Engineer: The target is a DUF2007 domain-containing protein from Maricaulaceae, possibly just one domain, and the binder is an antibody Fv.

Target: MIEVLATNDPVKLSFAQAVLKEAGIEAVTLDEQTASTFGGALPWIKRRILVREQDRDRAKALLAEALKDDQET

Starting binder: VH: EVQLVESGGGLVQPGGSLRLSCAASGYTSSSKFRHWVRQAPGKGLEWVGYNLQNADLPNYNEKFKGRFTISSDKSKNTAYLQMNSLRAEDTAVYYCSRLTYHPSLDYWGQGTLVTVSS VL: DIQMTQSPSSLSASVGDRVTITCRASQAISFLLAWYQQKPGKAPKLLIYSVSILQTGVPSRFSGSGSGTDFTLTISSLQPEDFATYYCQEAIVLRLTFGQGTKVEIK

This is the structural model for those sequences.
Amino acid sequence: MIEVLATNDPVKLSFAQAVLKEAGIEAVTLDEQTASTFGGALPWIKRRILVREQDRDRAKALLAEALKDDQET
Amino acid sequence: EVQLVESGGGLVQPGGSLRLSCAASGYTSSSKFRHWVRQAPGKGLEWVGYNLQNADLPNYNEKFKGRFTISSDKSKNTAYLQMNSLRAEDTAVYYCSRLTYHPSLDYWGQGTLVTVSS
Amino acid sequence: DIQMTQSPSSLSASVGDRVTITCRASQAISFLLAWYQQKPGKAPKLLIYSVSILQTGVPSRFSGSGSGTDFTLTISSLQPEDFATYYCQEAIVLRLTFGQGTKVEIK
């Protein structure tokens, strides 16, 4: 499983998950807050979307195209 | 500046076909998700479907599945709505719009009128 | 599939009035709601996204609020250019659903 997105913006995360689902790409989301509870110092919520290695390039291309539109306004 | 322009509307008989176009200009990379929304005379907005142009990833309101096809031409930054087996109830203004990740439709074209009448 | 119900379907108001329009979703939603304004013969215009965030260029008399299933668009002091039809919209998995609209008419 390879990381294709990391964000603490829940709206961007939700949108990215929807794009991958519509494309038929299997994805899992890891909650960085679960990892940071072992580290203790930074109460940041950061989530990563991971896909299978065979889907990495397609998933990255889709997310790059879908998320470009956030530069307007 | 992003600009969306629909074309291809007109008068067509029931059972006929029509292809609508949605051309984008300005910041072309920012117009990758194209949605089609229609509005029958005196009625509300109805979502038709979308395509992600470079990925050819269409999706449809189930109401239109099998009759309508959404596609794109990457080289022209243009989305298409192919409508087949048209019915009188398909008479509407058809709008093309751009989706943001919020998700919301921030830029709209002027619309193109399709009239299905004997 | 989700249904969006607006109320009222229409209302009459005077310039300067406070106008409130509600939108109810058939399922709980959180921050995926947008509001649009449409004047006769024109394309819809985005007013508010993410429940309460004003689109660039939208006057501050417009505001949005709500959570769960109930959402509100408020116009604090109605202006002549605000007579229009207003639509709410939500999305599930990139699929969009519009409310049936609320027509705001001059009294």
């Amino acid at each position: 499983m390879i990381e294709v997105l990391a964000t603490n913006d829940p709206v961007k995360l939700s949108f990215a998950q929807a794009v991958l689902k519509e494309a038929g790409i299997e994805a899992v989301t890891l909650d960085e807050q679960t990892a940071s509870t072992f580290g203790g110092a930074l109460p940041w919520i950061k989530r990563r979307i991971l896909v299978r290695e065979q889907d990495r390039d397609r998933a990255k291309a889709l997310l790059a195209e879908a998320l470009k539109d956030d530069q307007e306004t | 500046e992003v600009q969306l322009v629909e074309s291809g509307g007109g008068l067509v008989q029931p059972g006929g076909s029509l292809r609508l176009s949605c051309a984008a200009s300005g910041y072309t990379s920012s117009s990758k998700f194209r949605h089609w929304v229609r509005q029958a005379p005196g009625k509300g907005l109805e979502w038709v479907g979308y395509n992600l142009q470079n990925a050819d990833l269409p999706n449809y309101n189930e109401k239109f599945k099998g009759r309508f096809t959404i596609s794109s031409d990457k080289s022209k930054n243009t989305a298409y709505l192919q409508m087949n087996s048209l019915r009188a109830e398909d008479t509407a203004v058809y709008y093309c719009s751009r989706l943001t990740y919020h998700p919301s439709l921030d830029y709209w074209g002027q619309g193109t009128l399709v009239t299905v009448s004997s | 599939d989700i249904q969006m119900t607006q109320s009222p379907s229409s209302l009459s108001a005077s310039v300067g009035d406070r106008v409130t329009i509600t939108c109810r979703a058939s399922q709980a939603i959180s921050f995926l709601l947008a509001w649009y304004q449409q004047k006769p013969g024109k394309a819809p215009k985005l007013l508010i996204y993410s429940v309460s965030i004003l689109q660039t260029g939208v006057p501050s008399r417009f505001s949005g609020s709500g959570s769960g299933t109930d959402f509100t668009l408020t116009i604090s002091s109605l202006q002549p250019e605000d007579f229009a039809t207003y639509y709410c919209q939500e999305a599930i998995v990139l699929r969009l659903t519009f409310g049936q609209g609320t027509k705001v008419e001059i009294k």

Where is the site?

Analyst: On a helical surface, with hydrophobic Val11, Phe15 and Val19 alongside acidic Glu22, Glu65, and loop residues Asp69 and Asp70. Unprefixed residues are the target's; H: and L: mark the binder's heavy and light chains, each numbered sequentially. All structures and outcomes here are computed, with no experimental backing. Each candidate faces the reference, the best design so far.

Engineer: H:Ser30 grazes Asp69, and H:Phe33 rests on Phe15, Val19 and Ala66. Predicted binding after H:p.Ser30Asp and H:p.Phe33Asp: up, down or flat?

Analyst: Far down, with no reliable pose. Together they remove a ring from a hydrophobic patch and bring negative charge toward acids, both probably costly.

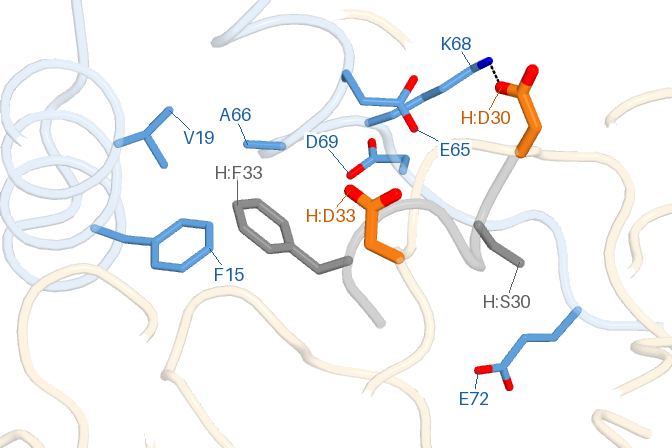
H:p.Phe33Asp and H:p.Ser30Asp near Phe15, Val19 and Asp69, with old side chains gray, new ones orange and target residues blue. Each close-up shows one of several predicted models, with close polar atoms joined by dashes; the text goes by what most predictions agree on, which may be fewer bonds.

Engineer: Imagine H:p.Lys32Tyr, H:p.His102Arg, H:p.Pro103Arg and L:p.Ser30Phe. H:Lys32 brushes Glu65 and Asp69, H:His102 grazes Val11, H:Pro103 meets Phe15, and L:Ser30 has no stable contact. How does modelled affinity compare?

Analyst: Higher, so this becomes the reference. H:Tyr32 packs against Glu65, and H:Arg102 forms a salt bridge with Asp69. H:Arg103 keeps Phe15 while hydrogen-bonding to Ser14 and the Val11 backbone. L:Phe30 stays unengaged, and H:Asn54 loses Glu65. The new polar bonds plausibly help, but no substitution is isolated.

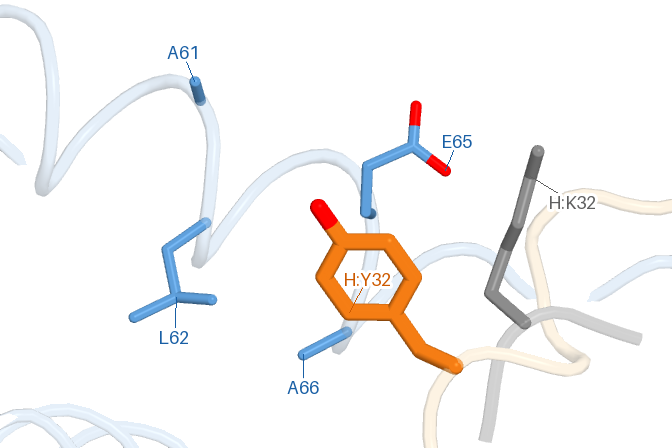
H:p.Lys32Tyr with Leu62, Glu65 and Ala66.

Engineer: H:Ala55 skims Leu62; H:Tyr101 lies against Val11, Lys12, Phe15, Leu67 and Asp69. A colleague expects H:p.Ala55Arg with H:p.Tyr101Phe to weaken binding. Does it?

Analyst: Yes, as predicted here. H:Arg55 finds no lasting partner and H:Phe101 loses Val11, so packing may suffer without compensation.

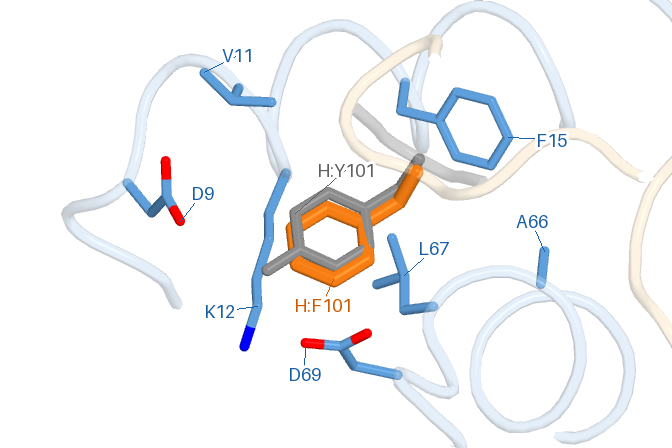
H:p.Tyr101Phe with Val11, Lys12, Phe15 and Leu67.

Engineer: H:Ser30 now grazes Glu65, while H:Arg103 holds Val11, Ser14 and Phe15. Which way does predicted binding go after H:p.Ser30Gly and H:p.Arg103Lys?

Analyst: Flat, and the reference stays. Neither new residue engages, but H:Phe33 and H:Leu52 gain Ala66, and H:Arg102 packs against Asp69, perhaps offsetting the loss.

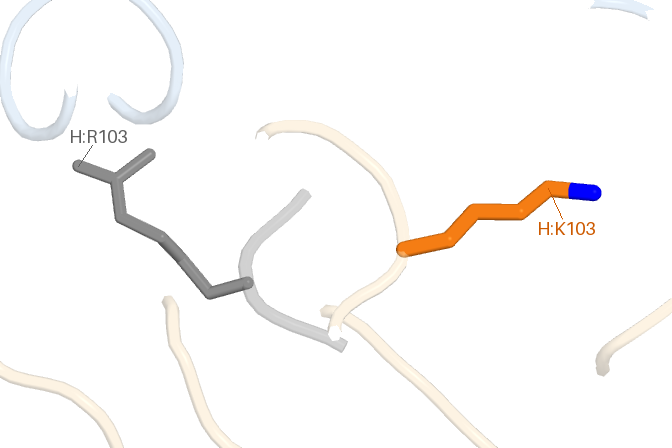
H:p.Arg103Lys, with the old binder overlaid on the new pose and no target residue close enough to draw.

Engineer: H:Tyr50 only brushes Glu22, and L:Leu32 contacts Val11. Suppose we take H:p.Tyr50Arg and L:p.Leu32Ala: what affinity is expected?

Analyst: Higher, and both carry forward. H:Arg50 packs against Glu22 and forms a salt bridge, while the H:Gln53 backbone bonds to Glu65. The charge pairing likely outweighs L:Ala32 and H:Arg103 letting go of Val11.

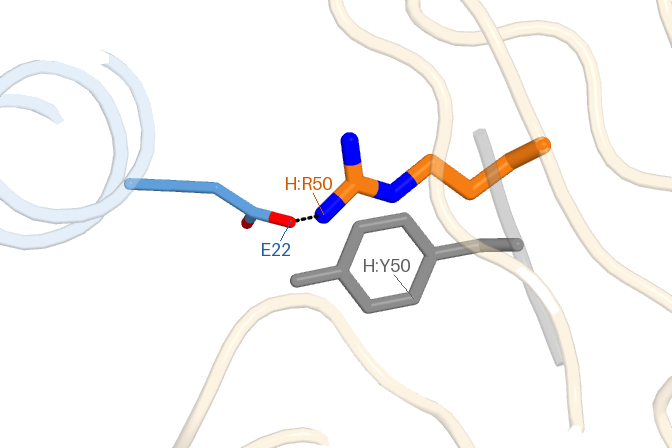
H:p.Tyr50Arg beside Glu22.

Engineer: H:Leu57 covers Glu22 and Ala23, H:Asn59 bonds to Glu22, H:Tyr101 fills its patch around Phe15, and H:Asp106 sits near like-charged Asp70. Is my colleague justified in expecting weaker binding from H:p.Leu57Phe, H:p.Asn59Ser, H:p.Tyr101Thr and H:p.Asp106Tyr?

Analyst: Yes, the prediction is far weaker. H:Phe57 adds Val19 and Leu62, and H:Tyr106 removes the repulsion. But H:Thr101 keeps only Phe15, H:Ser59 hardly reaches Glu22, and backbone bonds to Glu65 vanish. Losing the broad ring is a likely contributor.

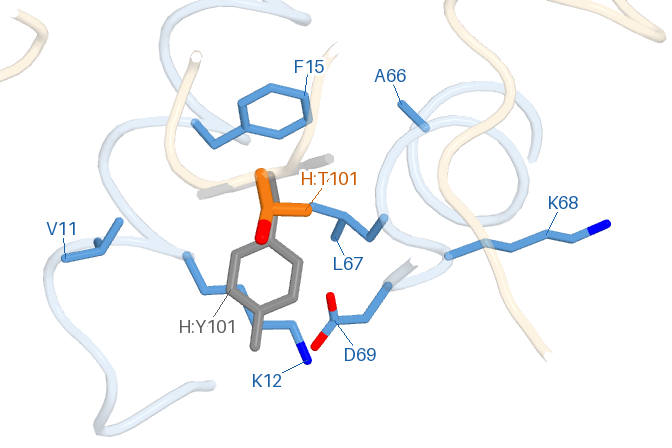
H:p.Tyr101Thr with Val11, Lys12, Phe15 and Leu67.

Engineer: Take H:p.Ser30Gly, H:p.Gln53His, H:p.Tyr101Phe and L:p.Phe31Asn. H:Ser30 skims Glu65, the H:Gln53 backbone bonds to it, H:Tyr101 sits as before, and L:Phe31 touches Val11 and Ser14. Up, down or flat?

Analyst: Flat in the prediction, so none is kept. The heavy-chain replacements preserve their contacts, H:Phe101 included. L:Asn31 disengages, suggesting that the ring it replaces is peripheral.

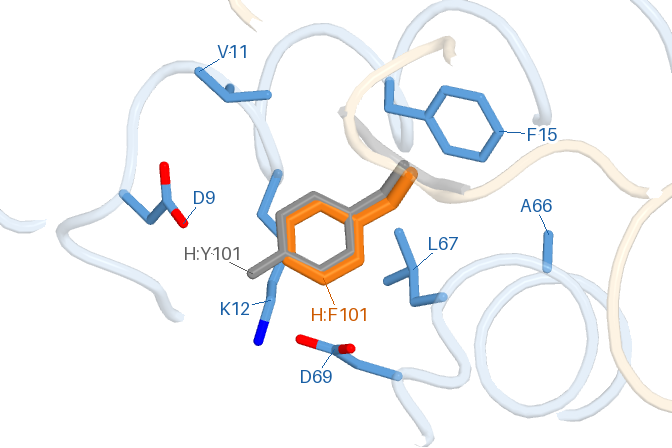
H:p.Tyr101Phe with Val11, Lys12, Phe15 and Asp69.

Engineer: H:Leu99 and H:Arg103 both meet Phe15, and the arginine bonds to Ser14. Picture H:p.Leu99Trp with H:p.Arg103Ala. How does computed affinity compare?

Analyst: Much lower. H:Trp99 still meets Phe15, but H:Ala103 engages nothing, and contacts with Glu65 and Ala66 drop away. Lysine at H:103 also disengages, without a net penalty, so tryptophan's bulk may share the blame.

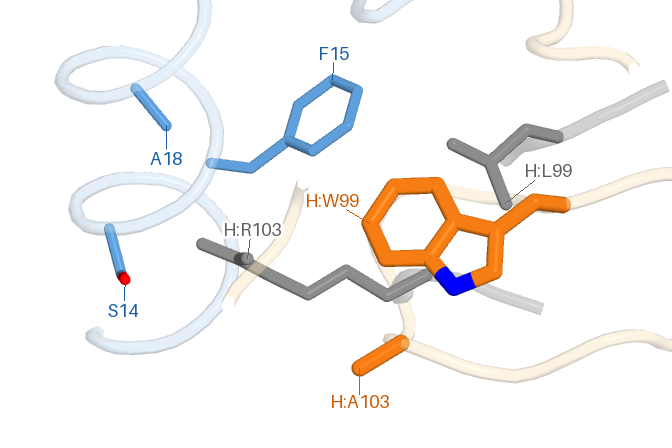
H:p.Arg103Ala and H:p.Leu99Trp with Ser14, Phe15 and Ala18.

Engineer: H:Tyr32 now packs against Lys68 and Asp69 and hydrogen-bonds to Lys68 and Asp70; H:Arg102 pairs with Asp69. Would H:p.Tyr32Val with H:p.Arg102Glu bind more poorly, as my colleague thinks?

Analyst: Yes, predicted binding falls. H:Val32 merely brushes Glu65 and Lys68, and H:Glu102 rests on Val11 with no salt bridge. A short side chain and a reversed charge probably loosen the hold on this acidic loop.

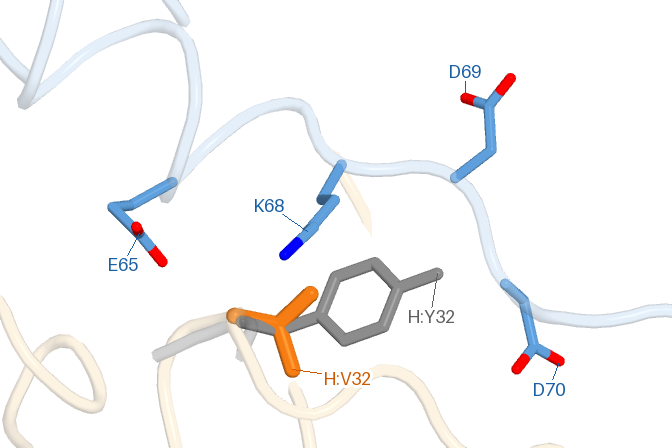
H:p.Tyr32Val with Glu65, Lys68, Asp69 and Asp70.

Engineer: H:Pro58 grazes Glu22, and L:Leu94 sits on Phe15, Ala18 and Val19. Where does predicted binding move after H:p.Pro58Lys and L:p.Leu94Ile?

Analyst: Sharply down. H:Lys58 finds no partner, L:Ile94 trades Phe15 for Glu22, and H:Asn59 loses its Glu22 bond. Isoleucine's earlier branching may fit poorly, or the proline may support its loop.

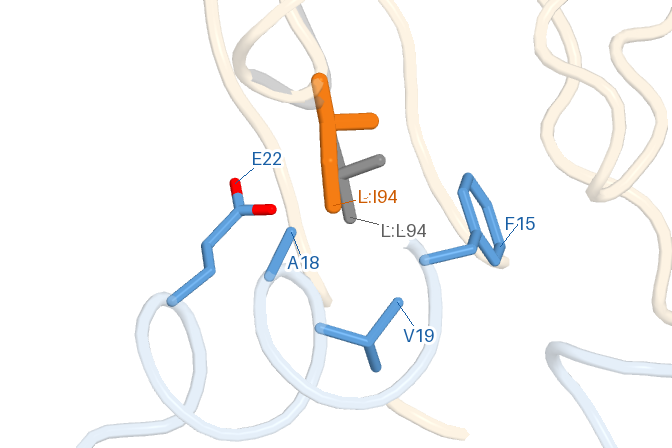
L:p.Leu94Ile with Phe15, Ala18, Val19 and Glu22.

Engineer: Consider H:p.Ser31Leu, H:p.Phe33Trp, H:p.Thr100Ser and H:p.Tyr107Pro. H:Ser31 skims Glu65, H:Phe33 covers Phe15, Val19 and Ala66, H:Thr100 brushes Phe15, and H:Tyr107 has no regular partner. What happens to modelled affinity?

Analyst: It is lower. H:Leu31 packs against Glu65 and the others keep their predecessors' roles, so direct contacts explain little. H:Tyr32 loses its bonds to the Lys68 and Asp70 backbone, perhaps because its neighbours are bulkier.

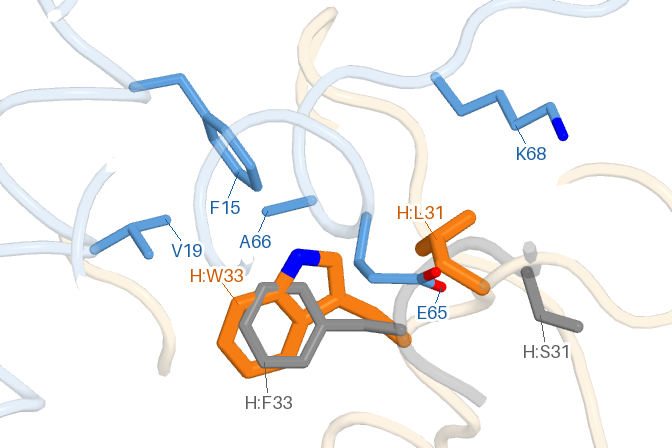
H:p.Phe33Trp and H:p.Ser31Leu with Phe15, Val19, Glu65 and Ala66.

Engineer: H:Leu99 packs against Phe15, which H:Thr100 only grazes. My colleague expects poorer binding from H:p.Leu99Phe with H:p.Thr100Arg. Is that so?

Analyst: No, it is predicted to bind more strongly and becomes the reference. H:Phe99 keeps Phe15, and H:Arg100 forms a salt bridge with Asp70. H:Ser31 bonds to Glu65, while H:Tyr32 exchanges bonds to the loop backbone for packing against Ala66 and Leu67. Aromatic packing and charge pairing could both contribute.

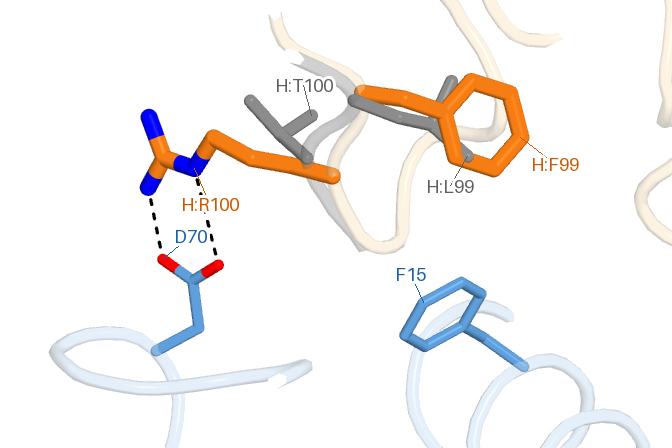
H:p.Thr100Arg and H:p.Leu99Phe with Phe15 and Asp70.

Engineer: H:Ala55 brushes Leu62, and H:Phe99 meets Phe15. After H:p.Ala55Gly and H:p.Phe99Pro, is predicted binding up, down or flat?

Analyst: Far down. Neither replacement engages, the pose moves, and H:Tyr32 loses Ala66, Leu67 and its backbone bond with Glu65. Proline likely both uncovers Phe15 and distorts the loop.

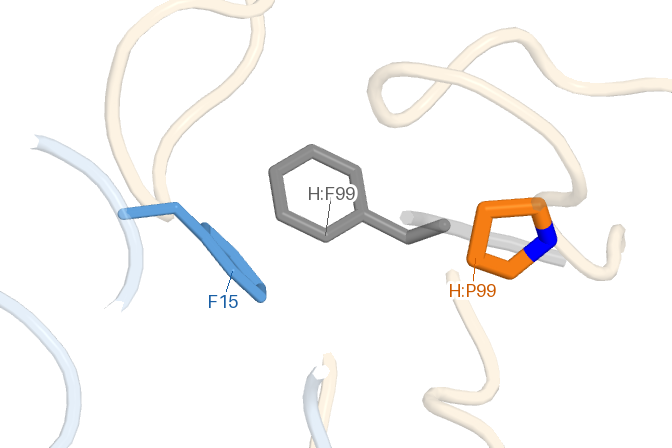
H:p.Phe99Pro beside Phe15.

Engineer: Imagine H:p.Ala55Arg and H:p.Tyr101Phe on this reference, where H:Ala55 skims Leu62 and H:Tyr101 touches Val11, Lys12, Phe15, Leu67 and Asp70. How does expected affinity compare?

Analyst: Much lower. H:Arg55 packs against Leu62 and forms a salt bridge with Glu65, yet the binder shifts. H:Phe101 loses Asp70, and H:Tyr32 loses Ala66 and its Glu65 backbone bond. New salt bridges apparently cannot make up for that rearrangement.

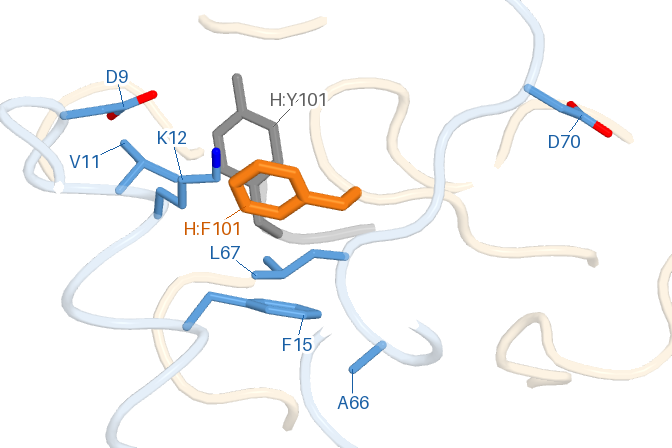
H:p.Tyr101Phe with Lys12, Phe15, Leu67 and Asp70.

Engineer: H:Arg50 pairs with Glu22, and H:Tyr101 spans that same patch through Asp70. Does H:p.Arg50Tyr with H:p.Tyr101Phe weaken binding, as my colleague suspects?

Analyst: Yes, greatly, in the prediction. H:Tyr50 scarcely reaches Glu22, H:Phe101 again loses Asp70, and bonds to Glu65 go, although H:Arg98 pairs with Asp70. The lost Glu22 bridge probably matters, and the tyrosine hydroxyl may too.

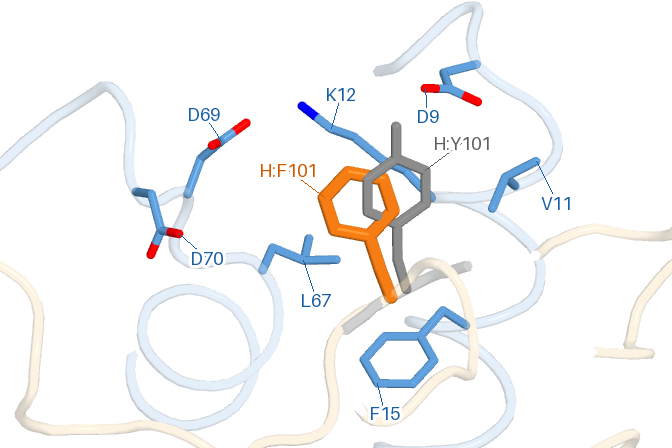
H:p.Tyr101Phe with Val11, Phe15, Asp69 and Asp70.

Engineer: Which design is best overall?

Analyst: The candidate that adds H:p.Leu99Phe and H:p.Thr100Arg. It also carries H:p.Lys32Tyr, H:p.Tyr50Arg, H:p.His102Arg, H:p.Pro103Arg, L:p.Ser30Phe and L:p.Leu32Ala. Its modelled interface is confident, and its predicted binding is far better than the start's.

Final binder: VH: EVQLVESGGGLVQPGGSLRLSCAASGYTSSSYFRHWVRQAPGKGLEWVGRNLQNADLPNYNEKFKGRFTISSDKSKNTAYLQMNSLRAEDTAVYYCSRFRYRRSLDYWGQGTLVTVSS VL: DIQMTQSPSSLSASVGDRVTITCRASQAIFFALAWYQQKPGKAPKLLIYSVSILQTGVPSRFSGSGSGTDFTLTISSLQPEDFATYYCQEAIVLRLTFGQGTKVEIK

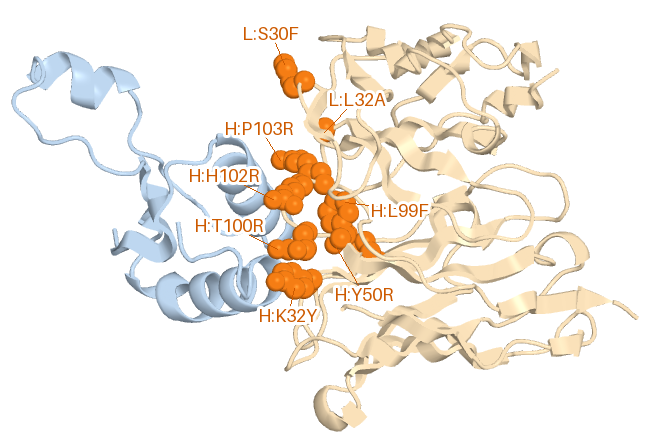
The final complex, with the target pale blue, the binder pale orange and side chains that differ from the start as orange spheres.

Engineer: What does this target want from a binder?

Analyst: The predictions favor a hydrophobic centre with a positive, hydrogen-bonding rim, though substitutions come in groups and individual roles are inferred. Phe15 is best surrounded by H:Phe33, H:Phe99, L:Leu94 and a ring at H:101, where tyrosine is safer than phenylalanine. Arginine suits H:50 opposite Glu22, H:100 opposite Asp70, and H:103 beside Ser14. H:Tyr32 holds the stretch from Glu65 to Asp69, supported by H:Ser31, H:Leu52 and H:Asn54 at Glu65, while H:Asn59 bonds to Glu22.

The predictions disfavor candidates that bring acids toward the acidic rim, shrink the central rings, or put tryptophan at H:33 or H:99. Positive charge also needs the proper placement: candidates with H:Arg55 or H:Lys58 all fare worse.